User: The target is a bacterial ribbon-helix-helix domain-containing protein, and the binder is a 91-residue minibinder.

Target sequence: MSKTIERVQTGIRIEKRLLKVLKGLAEHLDMSVGDLIEGIALHSFENQPPFSKETLAKIEQLKSVYDLELSAQDSHTFKEPDGGGDL

Starting binder: GKRRRKEMIKIVKAMYKEFKSIMEPTAVELADAILAKIDVLEEKLEAATASGDEKKIKKYEKMIAGLLQLALELIEKQIAKHEAAEAAANQ

Folding the sequences together gives this model.
């Protein structure tokens, strides 16, 4: 029995290549970007890997398509142009 | 080889051209990006071949083959989705 949920719409700022990869992955998995983000977040909250080995291989291909070179080590330390500020 | 790879690129691009009109916009965006990357990798492969860099040749050939498969899987999925929608509409 599926759960009934309430969703809200909000705006977020995301690194542009990362967003392209997320959209491409959502297309590959035949789900919305919202579904994908929810899945990633819930798995992370439970310290459970969200993706099979096959899906991880597809993610690597999508990263190459969009030239996404950022890694988990880079997170929360990004800089934006023109601002020059630290994050 | 080179002849077989170029034939596969041609086939996938022709298939994309034929079925693009029935594909969802998000799938078209991804297919365009994949094919553009294949073109870039083909240029890199030609340069690596001219320089005799065997490591780079093998790397780029593998990447192109993988992306061709990704594009083909995407197009085939979109065809199957379209056929299912057509079948449902006719019931």
């Amino acid at each position: 029995m599926s759960k009934t949920i309430e969703r809200v719409q909000t705006g977020i700022r995301i690194e542009k290549r990362l967003l392209k990869v997320l959209k491409g992955l959502a297309e590959h998995l035949d789900m919305s970007v919202g579904d994908l983000i929810e899945g990633i977040a819930l798995h992370s909250f439970e310290n459970q890997p969200p993706f099979s080995k096959e899906t991880l291989a597809k993610i690597e291909q999508l990263k190459s398509v969009y030239d996404l070179e950022l890694s988990a080590q880079d997170s929360h330390t990004f800089k934006e142009p023109d601002g020059g500020g630290d994050l | 080889g080179k002849r077989r790879r170029k034939e596969m690129i041609k086939i996938v691009k022709a298939m994309y051209k034929e079925f693009k009109s029935i594909m969802e916009p998000t799938a078209v965006e991804l297919a365009d990006a994949i094919l553009a990357k294949i073109d870039v990798l083909e240029e890199k492969l030609e340069a690596a071949t001219a320089s005799g860099d065997e490591k780079k040749i093998k790397k780029y050939e593998k990447m192109i083959a993988g992306l061709l498969q990704l594009a083909l899987e995407l197009i085939e999925k979109q065809i199957a989705k379209h056929e299912a929608a057509e079948a449902a509409a006719n019931q």

Where do they meet?

Expert: The site is mostly helical, with target G24, L62, V65 and Y66 among charged residues, including target K20, E27, D30, K58 and D67. The binder faces it with helices 2 and 3. All structures and binding outcomes here are computed predictions, not measurements.

User: The first trial pairs L30I with L70Q. In helix 2, L30 rests against target G24, E27, L62 and Y66; in helix 3, L70 grazes target K58, Q61 and L62. What happens?

Expert: The pair is predicted to impair binding greatly, and no reliable bound arrangement emerges. Altered branching at 30 or added polarity at 70 may spoil the fit.

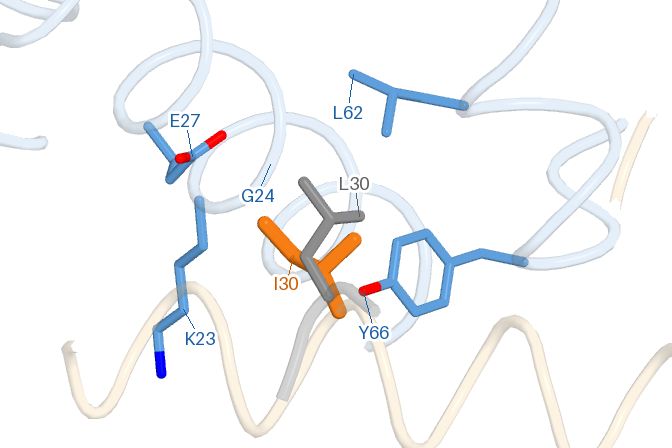
L30I near target K23, G24, E27, L62 and Y66, with the old side chain gray, the new one orange and target residues blue. These views use one predicted model apiece and draw its polar contacts as dashes; some don't hold up in repeat predictions, and the text doesn't count them.

User: What about E29W with L30Y? E29, next to that same leucine, only brushes target K20 and Y66.

Expert: This scores far below the starting design, again without a dependable placement. Two large rings may crowd this face of helix 2.

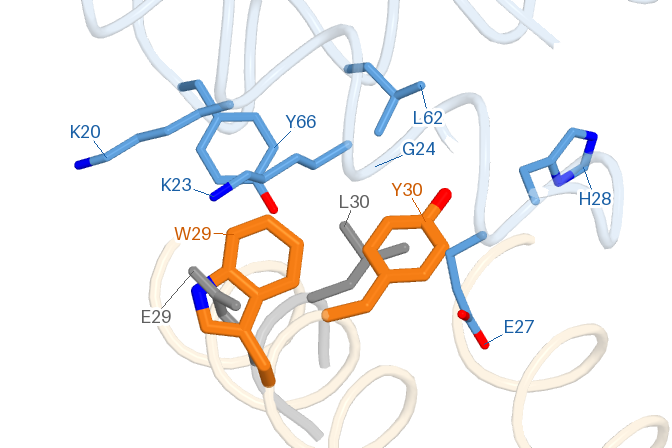
L30Y and E29W near target K20, G24, E27, L62 and Y66.

User: And L70F alone, replacing the leucine that skims target K58, Q61 and L62?

Expert: It is predicted to improve binding and becomes the parent sequence, the base for further substitutions. F70 settles against all three residues, although L74 loosens its contact with target E27. The larger ring probably fills space that leucine leaves open.

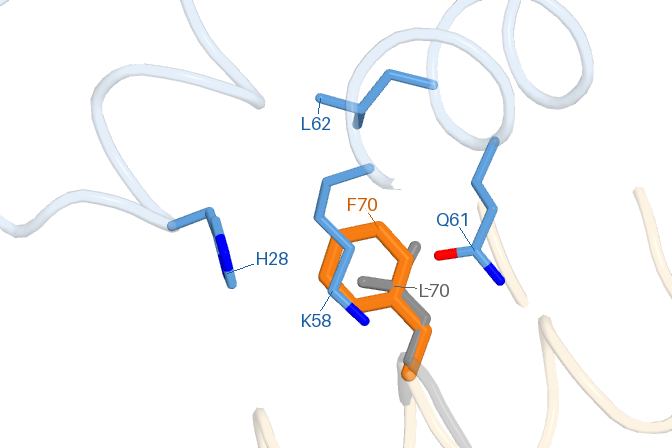
L70F beside target H28, K58, Q61 and L62.

User: Next come A27K and F70I. A27, in helix 2, lightly touches target E27, while F70 has the packing just described.

Expert: Together they are predicted to weaken binding sharply. K27 forms salt bridges with target E27 and D30, but I70 misses target L62, L30 loses target G24 and E27, and G66 loses its backbone hydrogen bond to target Q61. Those losses may outweigh the new charge pairs.

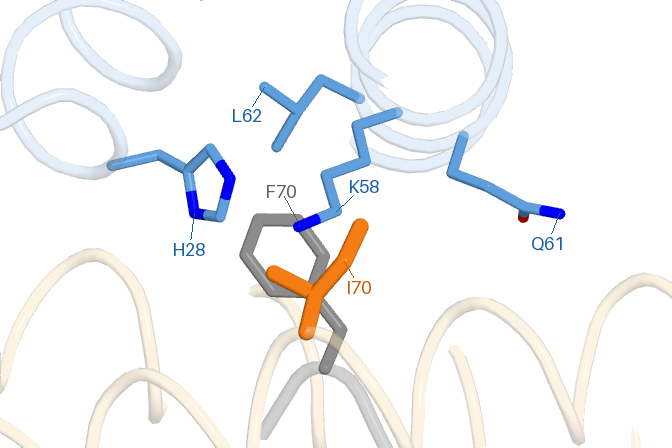
F70I beside target H28, K58, Q61 and L62.

User: How do K37L and L74Y fare? K37, in helix 2, hydrogen-bonds to the backbone of target S64, lies against target S64 and V65, and forms a salt bridge with target D67. L74, in helix 3, grazes target E27.

Expert: They score far below the parent sequence, with no trustworthy complex. Leucine cannot make lysine's polar contacts, a plausible cost, though the tyrosine may also contribute.

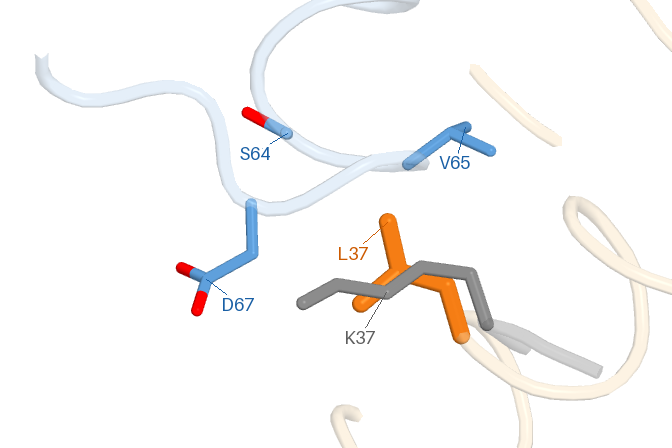
K37L near target S64, V65 and D67.

User: What of E24K with E61T? Loop residue E24 sits near the like-charged target E27; E61, in helix 3, has no stable target contact.

Expert: This design is predicted to bind more tightly, and both substitutions carry forward. K24 forms salt bridges with target E27 and D30, while T61 stays unengaged. Turning repulsion into attraction is the likely explanation, although neither substitution is tested alone.

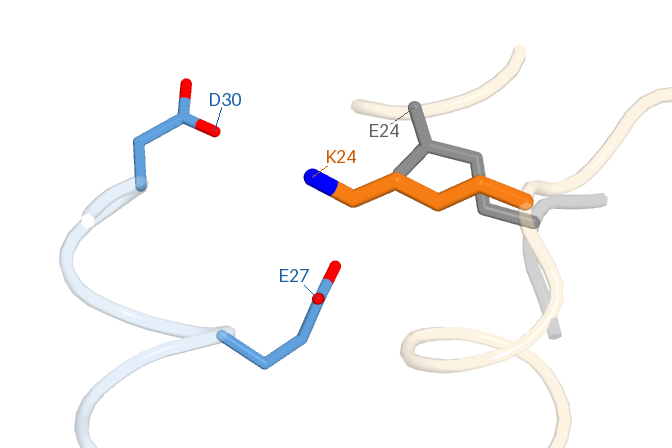
E24K beside target E27 and D30.

User: Then T26S and A33D, both in helix 2? T26 hydrogen-bonds to target E27, and A33 rests on target Y66.

Expert: They are predicted to strengthen binding and join the parent sequence. S26 keeps the hydrogen bond. D33 still lies against target Y66, adding a hydrogen bond to it and a salt bridge with target K20. That pairing may explain the gain, though serine could share in it.

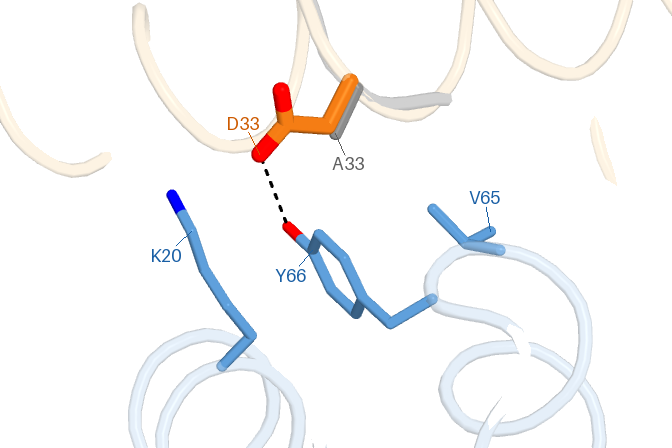
A33D beside target K20, V65 and Y66.

User: Suppose D33V replaces that aspartate, while L74M replaces the leucine brushing target E27.

Expert: The result scores far below the parent sequence. V33 contacts target V65 and Y66 but makes neither polar bond, M74 finds no steady partner, and A27 loses target E27. Nonpolar contact at 33 seems a poor exchange, though the methionine's effect cannot be separated.

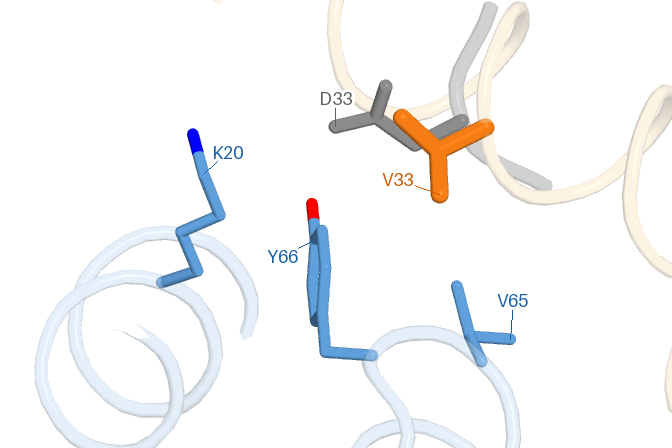
D33V beside target K20, V65 and Y66.

User: What does K37D do, reversing the charge that faces target S64, V65 and D67?

Expert: It is predicted to impair binding. The binder shifts: D37 pairs with target K20, while E29 and D33 lose their salt bridges to that lysine. Binder K59 reaches target D67 and binder M63 meets target V65, apparently without making up the loss.

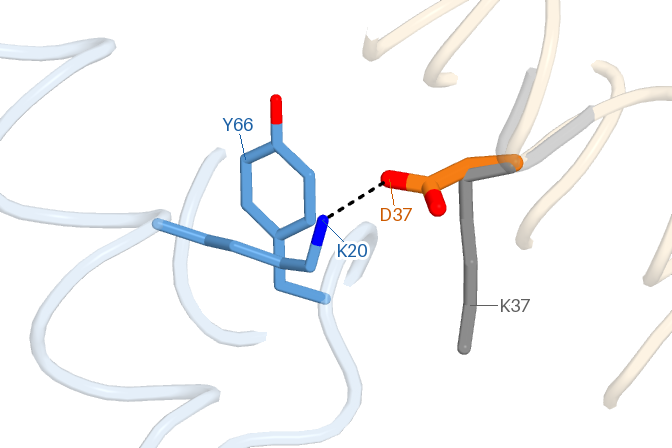
K37D near target K20 and Y66, with the old binder overlaid on the new pose.

User: And L30R with I34Q? L30 currently sits against target G24 and E27; I34, a turn along, just reaches target V65.

Expert: The design is predicted to bind much more weakly. R30 contacts target K23 and E27, bringing two positive charges close, and Q34 only skims target Y66. E29 loses its bridge to target K20, and D33 its packing against target Y66. Repulsion from target K23 may contribute.

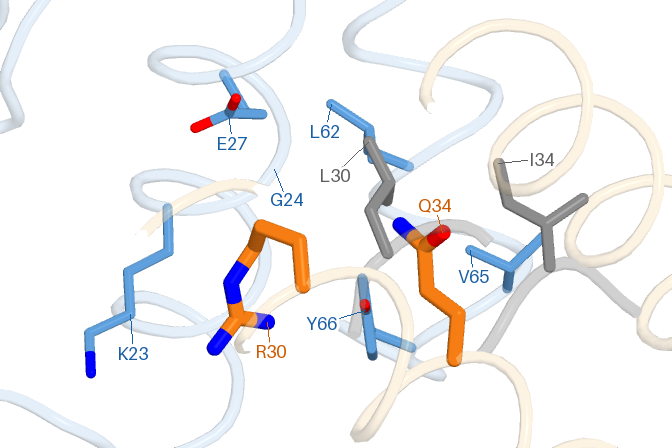
L30R and I34Q near target K23, G24, E27, V65 and Y66.

User: How about L74R alone, where leucine makes only glancing contact with target E27?

Expert: It scores below the parent sequence. R74 lies against target E27 and H28, hydrogen-bonds to their backbones and forms a salt bridge with the glutamate. However, A27 loses target E27, and binder K77 loses its hydrogen bond to target H28. Arginine may be competing for partners already in use.

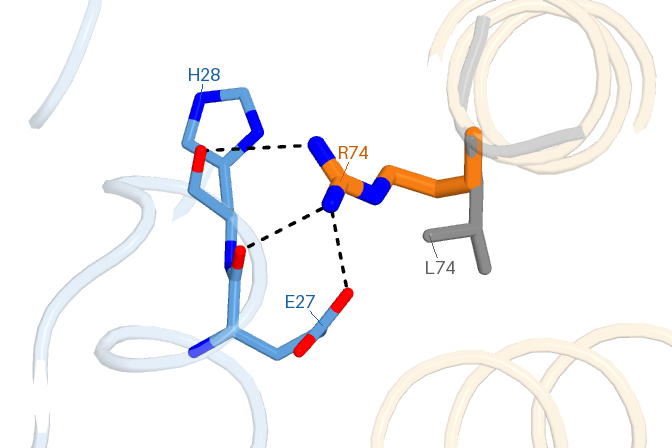
L74R beside target E27 and H28.

User: G1S changes the binder's first residue, which has no lasting target contact. Does it matter?

Expert: Predicted binding is essentially unchanged, so the parent sequence stands. Serine does not engage the target either, which probably explains it.

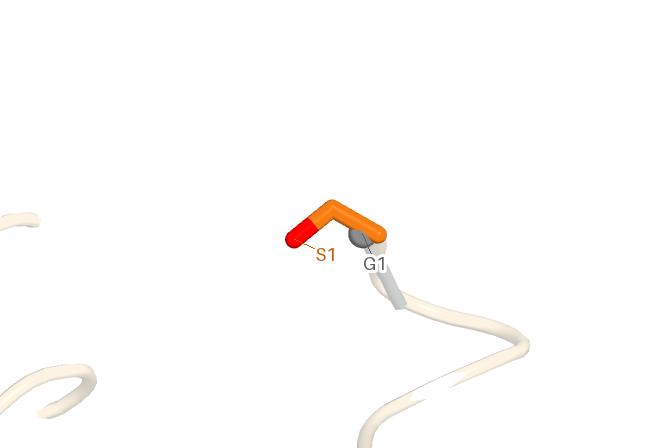
G1S, with no target residue close enough to draw.

User: What about E29R with D33N? Both acids form salt bridges with target K20, and D33 also contacts target Y66.

Expert: The pair is predicted to weaken binding. N33 keeps the hydrogen bond and packing with target Y66, but R29 has no steady partner and both bridges disappear. This suggests that negative charge near target K20 matters, without showing which acid matters more.

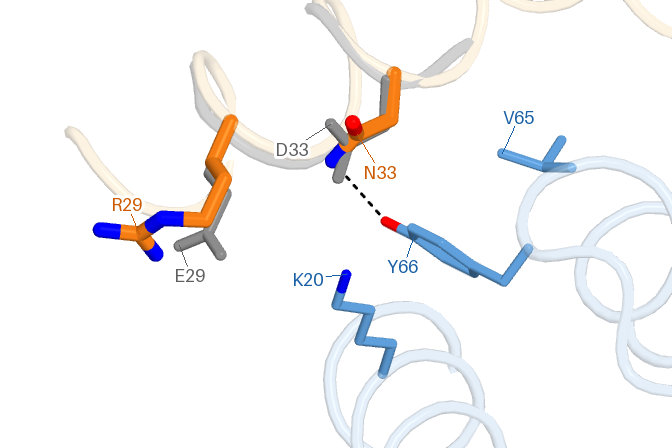
D33N and E29R near target K20, V65 and Y66.

User: Consider S26H with K37I. S26 hydrogen-bonds to target E27, and K37 engages target S64, V65 and D67.

Expert: This trial scores far below the parent sequence. H26 hardly reaches target E27, I37 retains only target V65, and D33 loses its bridge to target K20. Losing polar links at both ends of this stretch is the likely cost.

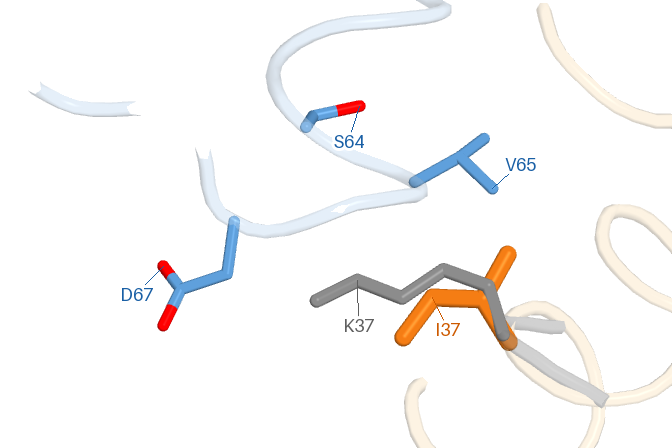
K37I near target S64, V65 and D67.

User: And A27K with F70M? A27 now rests against target E27, and F70 against target K58, Q61 and L62.

Expert: They are predicted to impair binding severely. M70 keeps those neighbors, and K27 bridges to target E27 and D30. Yet K24 loses its bridge to target E27, L30 its packing there, and D33 its bridge to target K20. Lysine at 27 may disturb its neighbors, but both trials containing it also remove F70, so the cause remains unresolved.

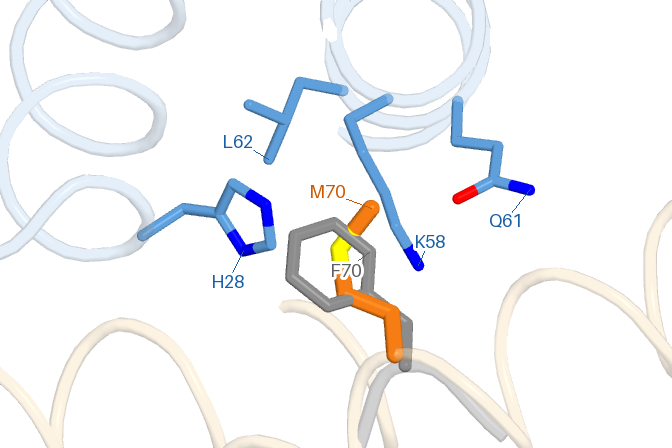
F70M beside target H28, K58, Q61 and L62.

User: What follows from A50E, at a helix 2 position with no regular target contact?

Expert: It scores about level with the parent sequence and is not kept. Glutamate also finds no partner, presumably because it lies outside the interface.

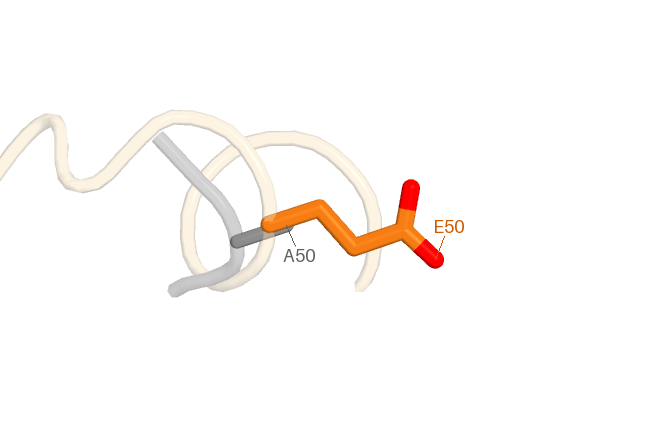
A50E, with no target residue close enough to draw.

User: Which design is best overall, and what does this target want?

Expert: The best carries E24K, T26S, A33D, E61T and L70F, and is predicted to bind far more tightly than the start, with a confidently modelled interface.

Final binder: GKRRRKEMIKIVKAMYKEFKSIMKPSAVELADDILAKIDVLEEKLEAATASGDEKKIKKYTKMIAGLLQFALELIEKQIAKHEAAEAAANQ

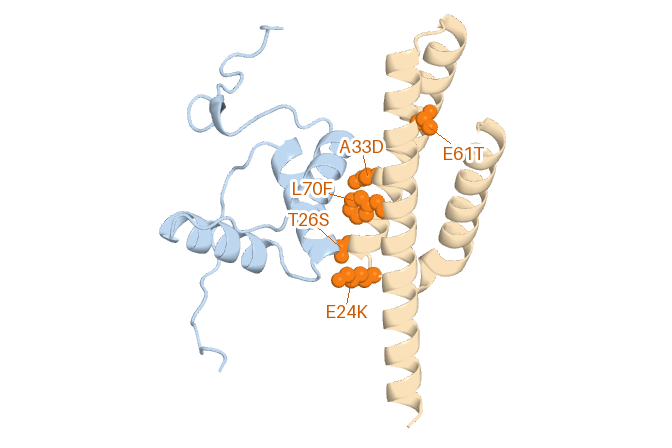
The final complex, with the target pale blue, the binder pale orange and side chains that differ from the start as orange spheres.

The predictions favor a nonpolar center: leucine at 30 against target G24 and E27, leucine at 67 against target V65, and phenylalanine at 70 against target K58, Q61 and L62. L70F is the only gain traced to a single substitution.

Around that center, they favor complementary charges. Lysines at 24 and 37 meet target E27 and D67 respectively, and acids at 29 and 33 meet target K20, with D33 also bonding to target Y66. Small residues at 26 and 27 fit beside target E27. Other contacts are present but untested: G66 with target Q61, E73 with target K58, and K77 and K81 with target D30.

The predictions disfavor aspartate at 37 and arginine at 74. On the evidence of paired substitutions, they also disfavor replacing L30, D33 or F70, making 37 nonpolar, or placing lysine at 27. A new salt bridge appears to help only when the surrounding contacts survive.